An antibody Fv against a bacterial methylated-DNA--[protein]-cysteine S-methyltransferase

The starting design is an antibody Fv whose heavy and light chains sit side by side on a bacterial DNA repair protein, methylated-DNA--[protein]-cysteine S-methyltransferase.

Target sequence: MTPARKELAEYFEKAGQEFTCETVFTEGTEFEKKVWETLKEIPYGETRTYKWLAEKIGKPHAFRAVGNALSKNPIPIIFPCHRIIETDGSIGGYSPGVNIKRRLLAIEYYTKKN

Starting design: VH: EVQLVESGGGLVQPKGSLKLSCAASGFDLEDYNMNWVRQAPGKGLEWVARIGYFLQDYVTYYADSVKDRFTISRDDSQSMLYLQMNNLKTEDTAMYYCVRSNGDYWGQGTSVTVSS VL: DIQMTQSPASLSASVGETVTITCRASGNINDYLAWFQQKQGKSPQLLVYNADNLEDGVPSRFSGSGSGTQYSLKINSLQPEDFGSYYCQHLYNPPYTFGGGTKLEIK

Co-folded model of the target and the binder:
């Protein structure tokens, strides 16, 4: 079992909170890669906003561009784009489906709260 | 299509109570912050209350003018938002709107008149 | 509590003109500002969120700008359907107060 596959299984089955496997992006612009890499700064069970992410990457008004980059995330969960929510705090969109985003966030939220 | 439909408004005497409902459809209510906003006749908009969803631990906030008299609540399984209004005053007379999140969707409003 | 001071309270303009409405916050709201349009007898509609992001479906002649405590809504080349009332609202921290509104009327 590869390290990535093992850590994903632990995430879903054992409430594993960390991904330590090595990854590399073979596609994407430098902007997109910066967006995706910054996602790993968001701790398990926490969320940040599109506004926070735009500010973190040094482009504080690039909300649409950040959202577009997040929709192209090639390695979801490991790069936790599901932890980015709307600036008003509402759940927001998710390319795999909002139902999946809700489930991922619920797993993390209730694990950390308990 | 996203819809918010308020109901439960009407004429009520001062110190009376009224419960407003908002039926949500076309989206999963459980994923959103929700608000009540009111507008007195001929006046501007006034934010009344907000309730968070599961990520925000359902935290509620109220305008000072309604604090301790109004209670916002939600029933996500029924896709309903509520506003319980107690000890009503004439200054509570307004159109009451159900509002999603940052205001991307508004209901048509329900009218509340508080008069002797 | 953060108060929003909106100006002008009313504004008369002709079709084709450019108008600007302003809101000043009593404290920094960090671009957590929305603009709404309300036509008579109707519910408000979102125009701009996060100070300068245009809501989907809103004509490009609308634009928001500003930062900190000073924010503006600009309407280029005014159209007949743009007449009505306009409100700003901050969404930084509760209470999430509105500006007093601007009634935009045809000259």
């Amino acid at each position: 079992m590869t390290p990535a596959r093992k850590e994903l299984a632990e995430y879903f089955e054992k409430a594993g909170q960390e991904f330590t496997c090595e990854t590399v992006f073979t596609e994407g612009t430098e902007f997109e890669k910066k967006v995706w890499e910054t996602l790993k700064e968001i701790p398990y069970g926490e969320t940040r906003t599109y506004k926070w992410l735009a500010e973190k990457i040094g482009k504080p008004h690039a909300f649409r561009a950040v959202g577009n980059a997040l929709s192209k995330n090639p390695i979801p969960i490991i790069f936790p784009c599901h932890r980015i929510i709307e600036t008003d705090g509402s759940i927001g969109g998710y390319s795999p489906g909002v139902n999946i985003k809700r489930r991922l966030l619920a797993i993390e939220y209730y694990t950390k709260k308990n | 299509e996203v819809q918010l439909v308020e109901s439960g408004g009407g004429l009520v005497q001062p110190k009376g109570s009224l419960k407003l409902s908002c039926a949500a459809s076309g989206f999963d209510l459980e994923d959103y912050n929700m608000n009540w906003v009111r507008q007195a006749p001929g006046k501007g908009l006034e934010w009344v209350a907000r309730i968070g969803y599961f990520l925000q631990d359902y935290v509620t906030y109220y305008a000072d003018s309604v604090k301790d008299r109004f209670t916002i609540s939600r029933d996500d399984s029924q896709s309903m938002l509520y506003l319980q209004m107690n000890n009503l005053k004439t200054e509570d007379t307004a159109m009451y709107y159900c509002v999603r999140s940052n205001g991307d969707y508004w209901g048509q409003g329900t009218s509340v008149t508080v008069s002797s | 509590d953060i108060q929003m001071t909106q100006s002008p309270a009313s504004l008369s303009a002709s079709v084709g003109e450019t108008v600007t409405i302003t809101c000043r916050a009593s404290g920094n709201i960090n671009d957590y500002l929305a603009w709404f349009q309300q036509k008579q007898g109707k519910s408000p509609q979102l125009l701009v969120y996060n100070a300068d992001n245009l809501e989907d479906g809103v004509p490009s002649r609308f634009s928001g700008s500003g930062s900190g405590t000073q924010y503006s809504l600009k309407i280029n080349s005014l159209q007949p359907e743009d007449f009505g009332s306009y409100y700003c609202q901050h969404l930084y921290n509760p209470p999430y107060t509105f500006g007093g509104g601007t009634k935009l009327e045809i000259k």

Numbering runs sequentially along each chain, and antibody residues are marked heavy or light. The heavy chain covers the target loop from D88 to I91 and the helix bearing R102, L105, A106, Y109 and K113. The light chain meets target K51, H61, F63 and T87. All structures here are predictions, and every verdict on binding is computed from them rather than measured. Each design is compared with the baseline, the best so far, which is initially the starting design.

Heavy Y53R/F54R with light N30Y is predicted to bind far worse. In the baseline, heavy Y53 lies along target G89, S90 and I91, heavy F54 rests on R102, L105 and A106, and the light N30 backbone hydrogen-bonds to K51. The mutant has no reliable pose. Replacing two rings with positive charges near target R102 is plausibly costly, though the mutations cannot be judged separately.

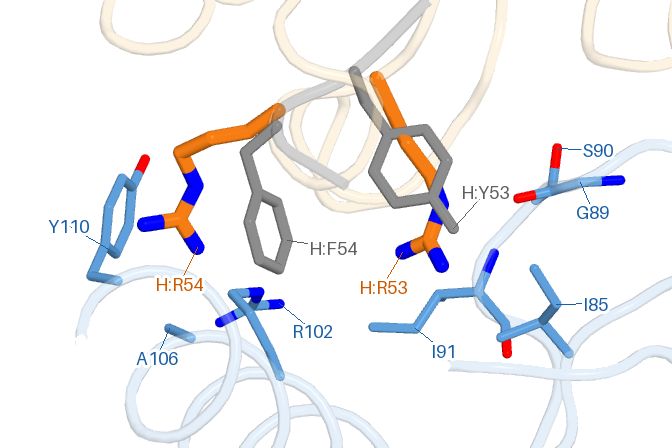
Heavy Y53R/F54R overlaid on the baseline pose near target G89, I91 and R102, with old side chains gray, new ones orange and target residues blue. Throughout, dashed lines are the polar contacts of just the one model drawn; the description keeps to bonds found in a majority of the models.

Heavy D31L/R50N is computed to be strongly unfavorable. Heavy D31, in CDR-H1, forms a salt bridge with target R102, packs against I91 and shares a backbone hydrogen bond with it, whereas heavy R50 only grazes D88. Leucine cannot supply the salt bridge, a possible cause, but the complex is too uncertain to show the new contacts.

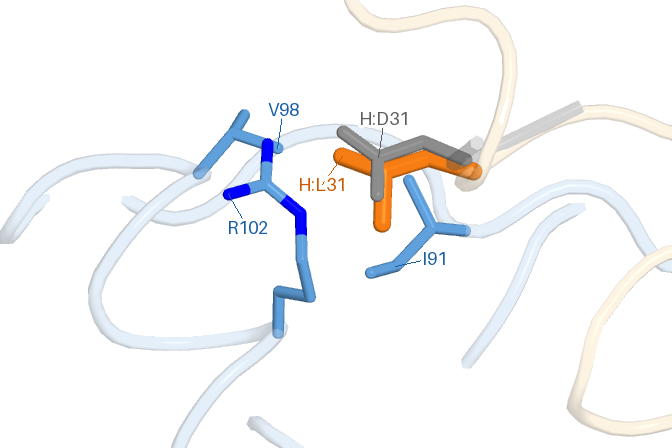
Heavy D31L overlaid on the baseline pose beside target I91, V98 and R102.

Heavy F54W leaves predicted binding about the same. The larger ring in CDR-H2 keeps the contacts with target R102, L105 and A106 and reaches Y109, while neighboring heavy L55 loses touch with L105. The gain and loss may cancel, and the baseline keeps phenylalanine.

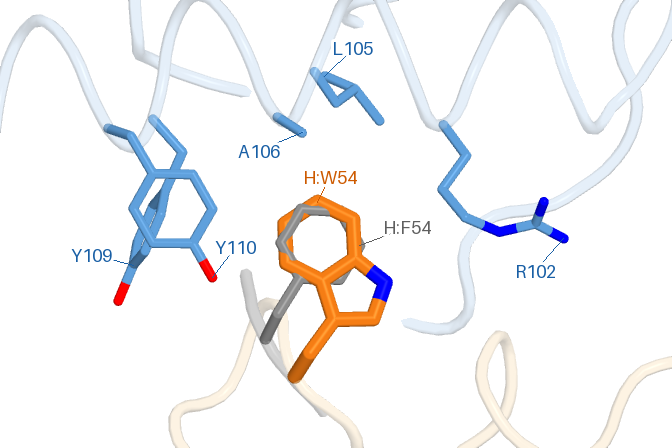
Heavy F54W with target R102, L105, A106, Y109 and Y110.

Heavy N33R is expected to reduce affinity sharply. The asparagine in CDR-H1 hydrogen-bonds to the backbone of target D88, and with arginine no dependable pose emerges. An acidic neighbor might seem to invite a positive charge, but a close backbone contact probably leaves little room for so long a side chain.

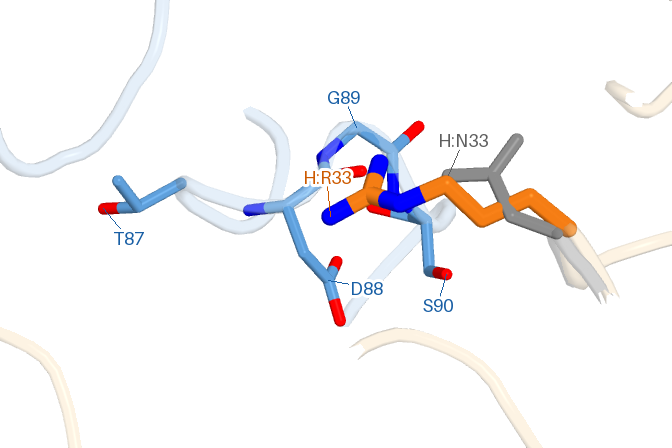
Heavy N33R overlaid on the baseline pose beside target T87, D88, G89 and S90.

Heavy D28T/D31L/Y53F is predicted to bind much worse. Both aspartates form salt bridges with target R102 in the baseline, and heavy Y53 hydrogen-bonds to the backbone of G89 and I91. The mutations remove both charges and the tyrosine hydroxyl. With the resulting pose in doubt, none can be singled out.

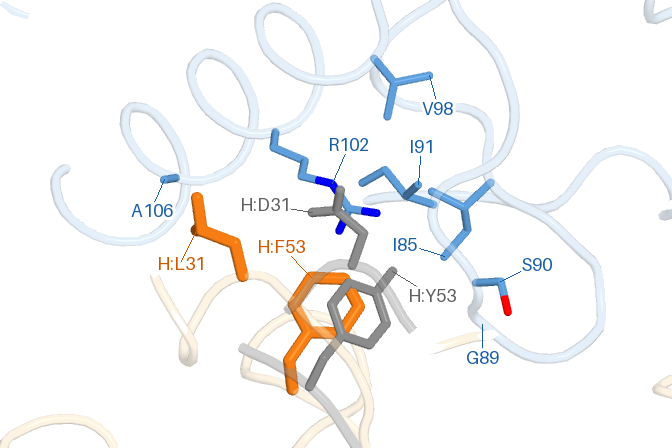
Heavy Y53F/D31L near target G89, S90, I91 and R102.

Heavy L55M with light N50H is computed to be highly unfavorable. Heavy L55 lies against target L105 and Y109, while light N50, in CDR-L2, packs against F63 and T87 and hydrogen-bonds to the latter. Flexible methionine or bulkier histidine could disturb these fits, but the model gives no trustworthy placement to decide between them.

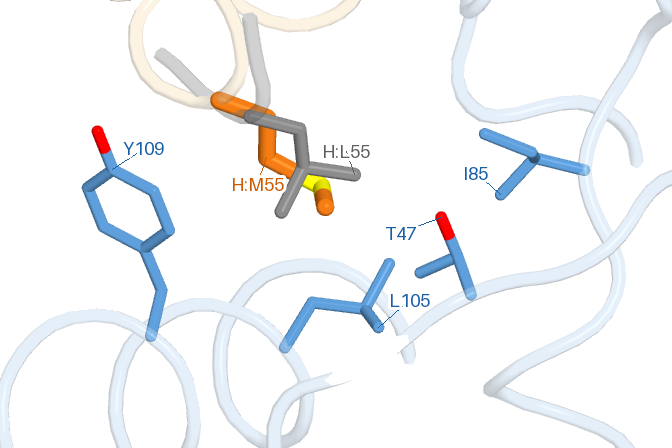
Heavy L55M with target T47, I85, L105 and Y109.

Heavy D31S is expected to reduce affinity. Serine can in principle keep the backbone hydrogen bond to target I91, but it has no charge to offer R102, and the pose becomes uncertain. Because this mutation stands alone, it suggests that the aspartate side chain matters even with other acidic residues nearby.

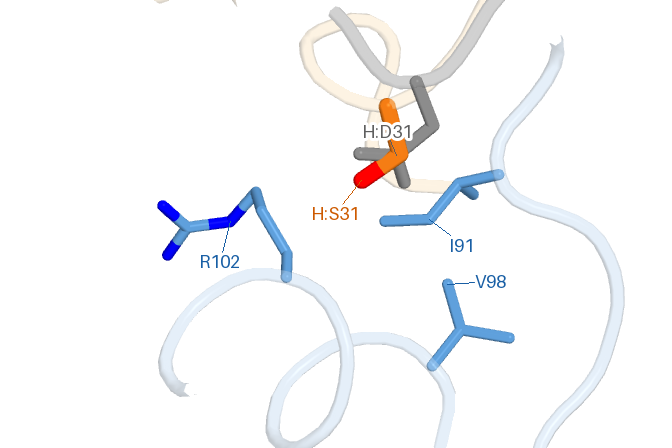
Heavy D31S beside target I91, V98 and R102.

For heavy Y53F/Q56E/D57Q, predicted binding is far worse. Besides removing the tyrosine hydroxyl, the design gives up the salt bridge from heavy D57 to target K113. It also puts a negative charge at heavy 56, where glutamine brushes target D88 and G89. Any of these could contribute, and no credible pose is available to distinguish them.

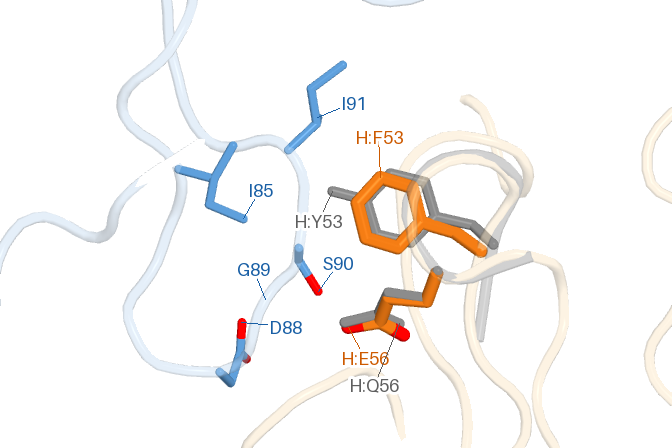
Heavy Y53F/Q56E overlaid on the baseline pose near target D88, G89, S90 and I91.

Heavy Y53G by itself is computed to be very unfavorable. Glycine offers neither the ring that covers target G89, S90 and I91 nor the hydroxyl available to their backbone, and it may loosen CDR-H2. The complex is no longer placed with confidence, which points to this tyrosine as an anchor.

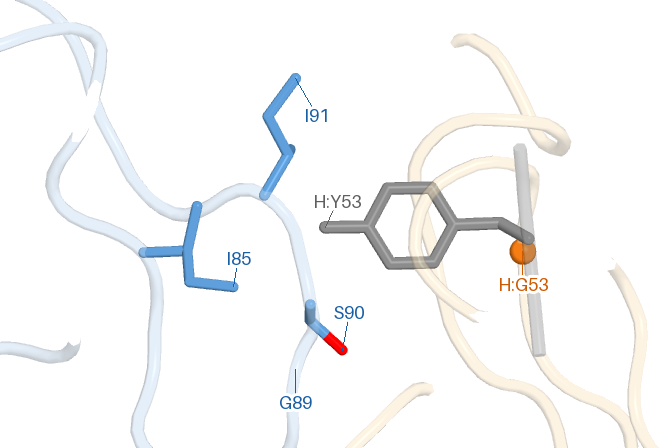
Heavy Y53G with target I85, G89, S90 and I91.

Heavy D31E/Y53R/F54W is predicted to bind far worse. Glutamate keeps the charge facing target R102 but lengthens its reach, and arginine replaces the ring on the G89 to I91 loop. The new contacts cannot be read reliably. Since heavy F54W is tolerated alone, suspicion falls on the other two mutations, particularly the loss of tyrosine.

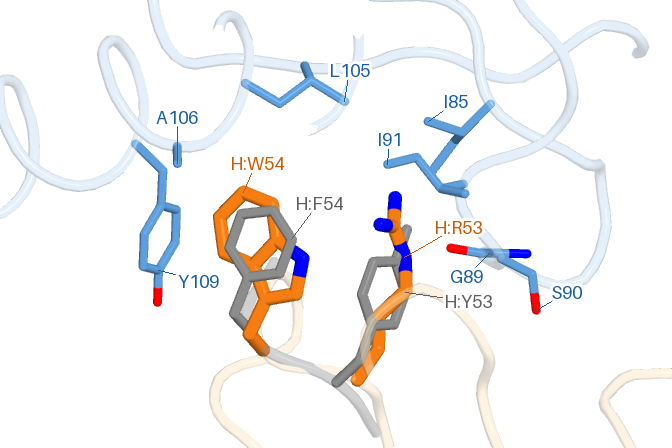
Heavy Y53R/F54W overlaid on the baseline pose near target G89, I91, L105 and Y109.

Light D52W is expected to enhance affinity. The aspartate in CDR-L2 hydrogen-bonds to target H61, and tryptophan packs against that histidine instead. A broad aromatic face may gain more here than a polar bond that competes with water. This design becomes the baseline.

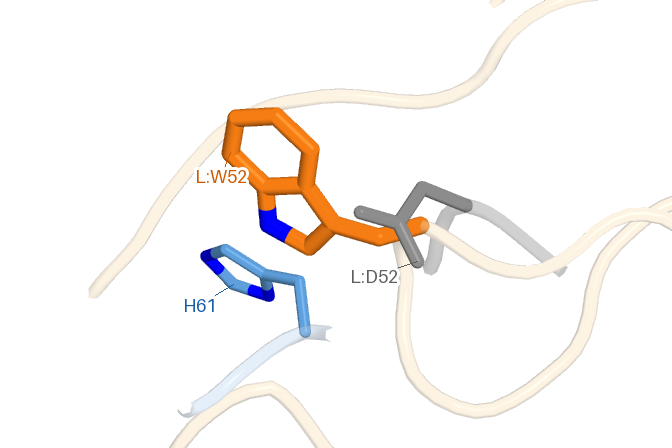
Light D52W beside target H61.

Heavy E30I with light N30D is computed to be favorable. Isoleucine gives up a salt bridge to target R102 but still packs against it, and heavy D28 and D31 remain to meet its charge. Light D30 keeps the backbone hydrogen bond to K51 and adds a salt bridge, although it sits near the like-charged E55. Elsewhere, heavy F54 loses contact with L105 and light N50 loses its hydrogen bond to T87. The new charge pair may outweigh these costs, but neither mutation is tested alone. Both enter the baseline.

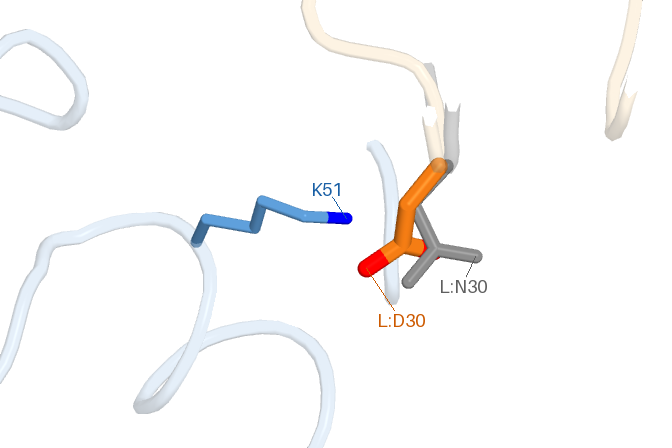
Light N30D beside target K51.

Heavy I30E with light Y32D/W52D is predicted to bind worse. Glutamate restores the salt bridge to target R102, and heavy F54 regains L105. However, light D32 scarcely reaches T87, where tyrosine packed against both K51 and T87, and light D52 only skims H61. Hydrogen bonds from heavy N33 and S101 to S90 also disappear. Losing the aromatic packing is a likely cause, consistent with the earlier gain from light W52.

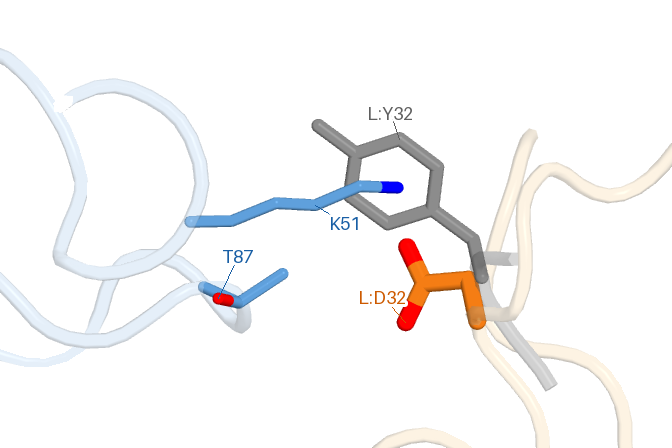
Light Y32D with target K51 and T87.

Heavy F54W, made on the current baseline, is again computed to be roughly neutral. Phenylalanine here touches target R102 and A106, and tryptophan adds L105 and Y109. Once more heavy L55 lets go of L105, so the larger ring seems partly to take over its neighbor's job. The baseline is unchanged.

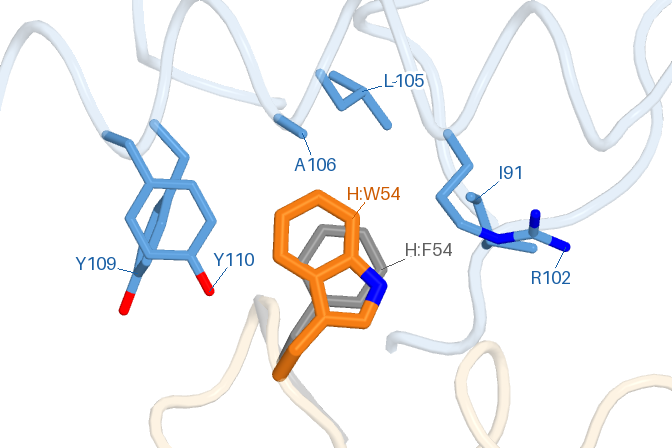
Heavy F54W among target I91, R102, L105, A106, Y109 and Y110.

Heavy N102A makes little difference to expected affinity. Alanine in CDR-H3 retains both the backbone hydrogen bond and the packing with target D88, suggesting that the asparagine amide is dispensable. Heavy D57 gains contact with Y109, while heavy N33 and S101 lose their hydrogen bonds to S90. The mutation is not carried forward.

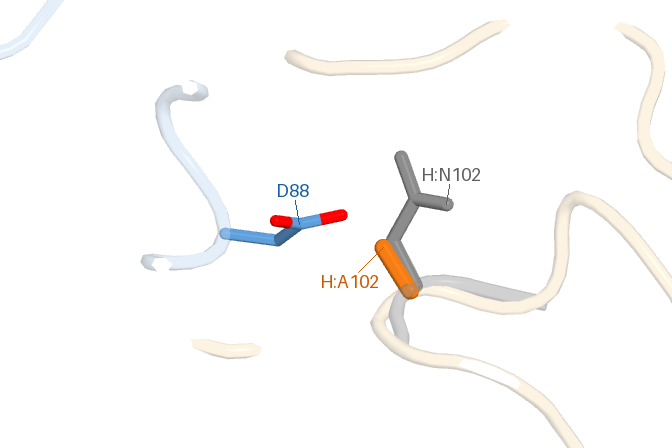
Heavy N102A beside target D88.

Heavy R50Y/F54W/N102A is predicted to bind better. Heavy W54 now spans target R102, L105, A106, Y109 and Y110. Heavy A102 loses the backbone hydrogen bond to D88 but still packs there, joined by heavy S101. Heavy N33 gives up its bonds to S90, and heavy L55 its contact with L105. Heavy Y50 has no persistent target contact, where arginine only grazed D88. As the other two mutations are each neutral alone, the tyrosine may help indirectly, or the three may cooperate; the contacts do not settle this. All three join the baseline.

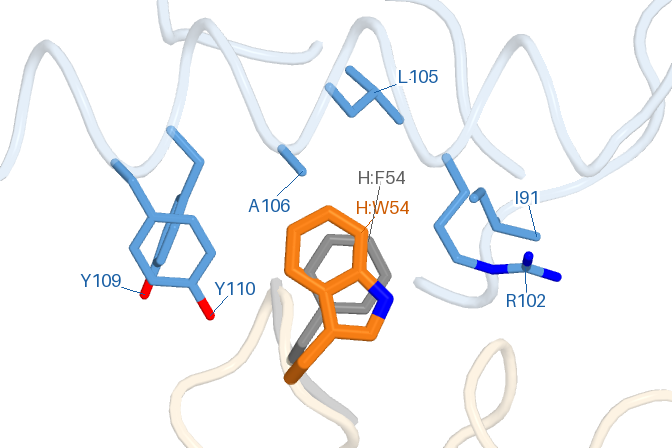
Heavy F54W with target I91, R102, L105, A106, Y109 and Y110.

Heavy Y53F/L55G with light Y32M is expected to reduce affinity greatly. It removes the hydroxyl facing the target G89 and I91 backbone, the leucine resting on Y109, and the light chain ring against K51 and T87. No convincing pose results, and the loss cannot be apportioned. The baseline stands.

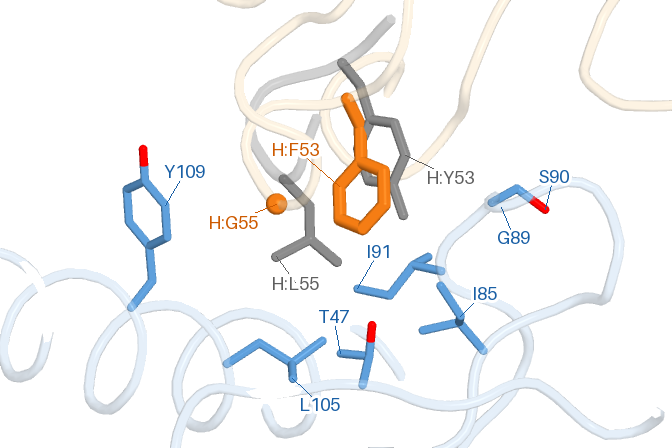
Heavy Y53F/L55G near target G89, S90, I91, L105 and Y109.

The best design overall carries heavy E30I/R50Y/F54W/N102A and light N30D/D52W. It is predicted to bind far better than the starting design, with a confidently modelled interface. In that model the light chain also engages target R64, through the backbone of light L54 and a salt bridge from light D56.

Final design: VH: EVQLVESGGGLVQPKGSLKLSCAASGFDLIDYNMNWVRQAPGKGLEWVAYIGYWLQDYVTYYADSVKDRFTISRDDSQSMLYLQMNNLKTEDTAMYYCVRSAGDYWGQGTSVTVSS VL: DIQMTQSPASLSASVGETVTITCRASGNIDDYLAWFQQKQGKSPQLLVYNAWNLEDGVPSRFSGSGSGTQYSLKINSLQPEDFGSYYCQHLYNPPYTFGGGTKLEIK

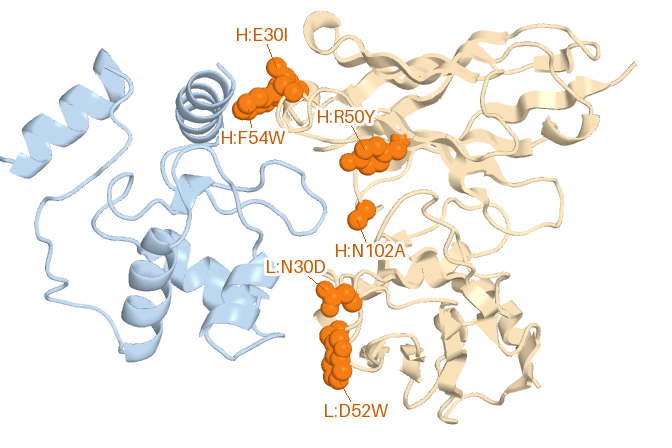
The whole final complex, with the target pale blue, the antibody pale orange and side chains that differ from the start as orange spheres.

The predictions favor a binder that holds the target's D88 to I91 loop with tyrosine at heavy 53 and a compact polar residue, asparagine, at heavy 33. Every design that replaces that tyrosine is predicted to bind far worse, although phenylalanine and arginine appear only alongside other mutations. Target R102 is best met by aspartate at heavy 31, supported by heavy D28, while heavy 30 can be hydrophobic. The helix face from L105 to Y110 suits an aromatic residue at heavy 54, with leucine beside it and heavy D57 reaching K113. Tryptophan at heavy 54 and alanine at heavy 102 are computed to be favorable only in combination with heavy Y50.

On the light chain, the models favor tryptophan at 52 against target H61, tyrosine at 32 against K51 and T87, and aspartate at 30 near K51, with the clearest evidence for the tryptophan. They argue against arginine at heavy 33, against removing the charge at heavy 31, and against trading the aromatic contacts for small or charged side chains.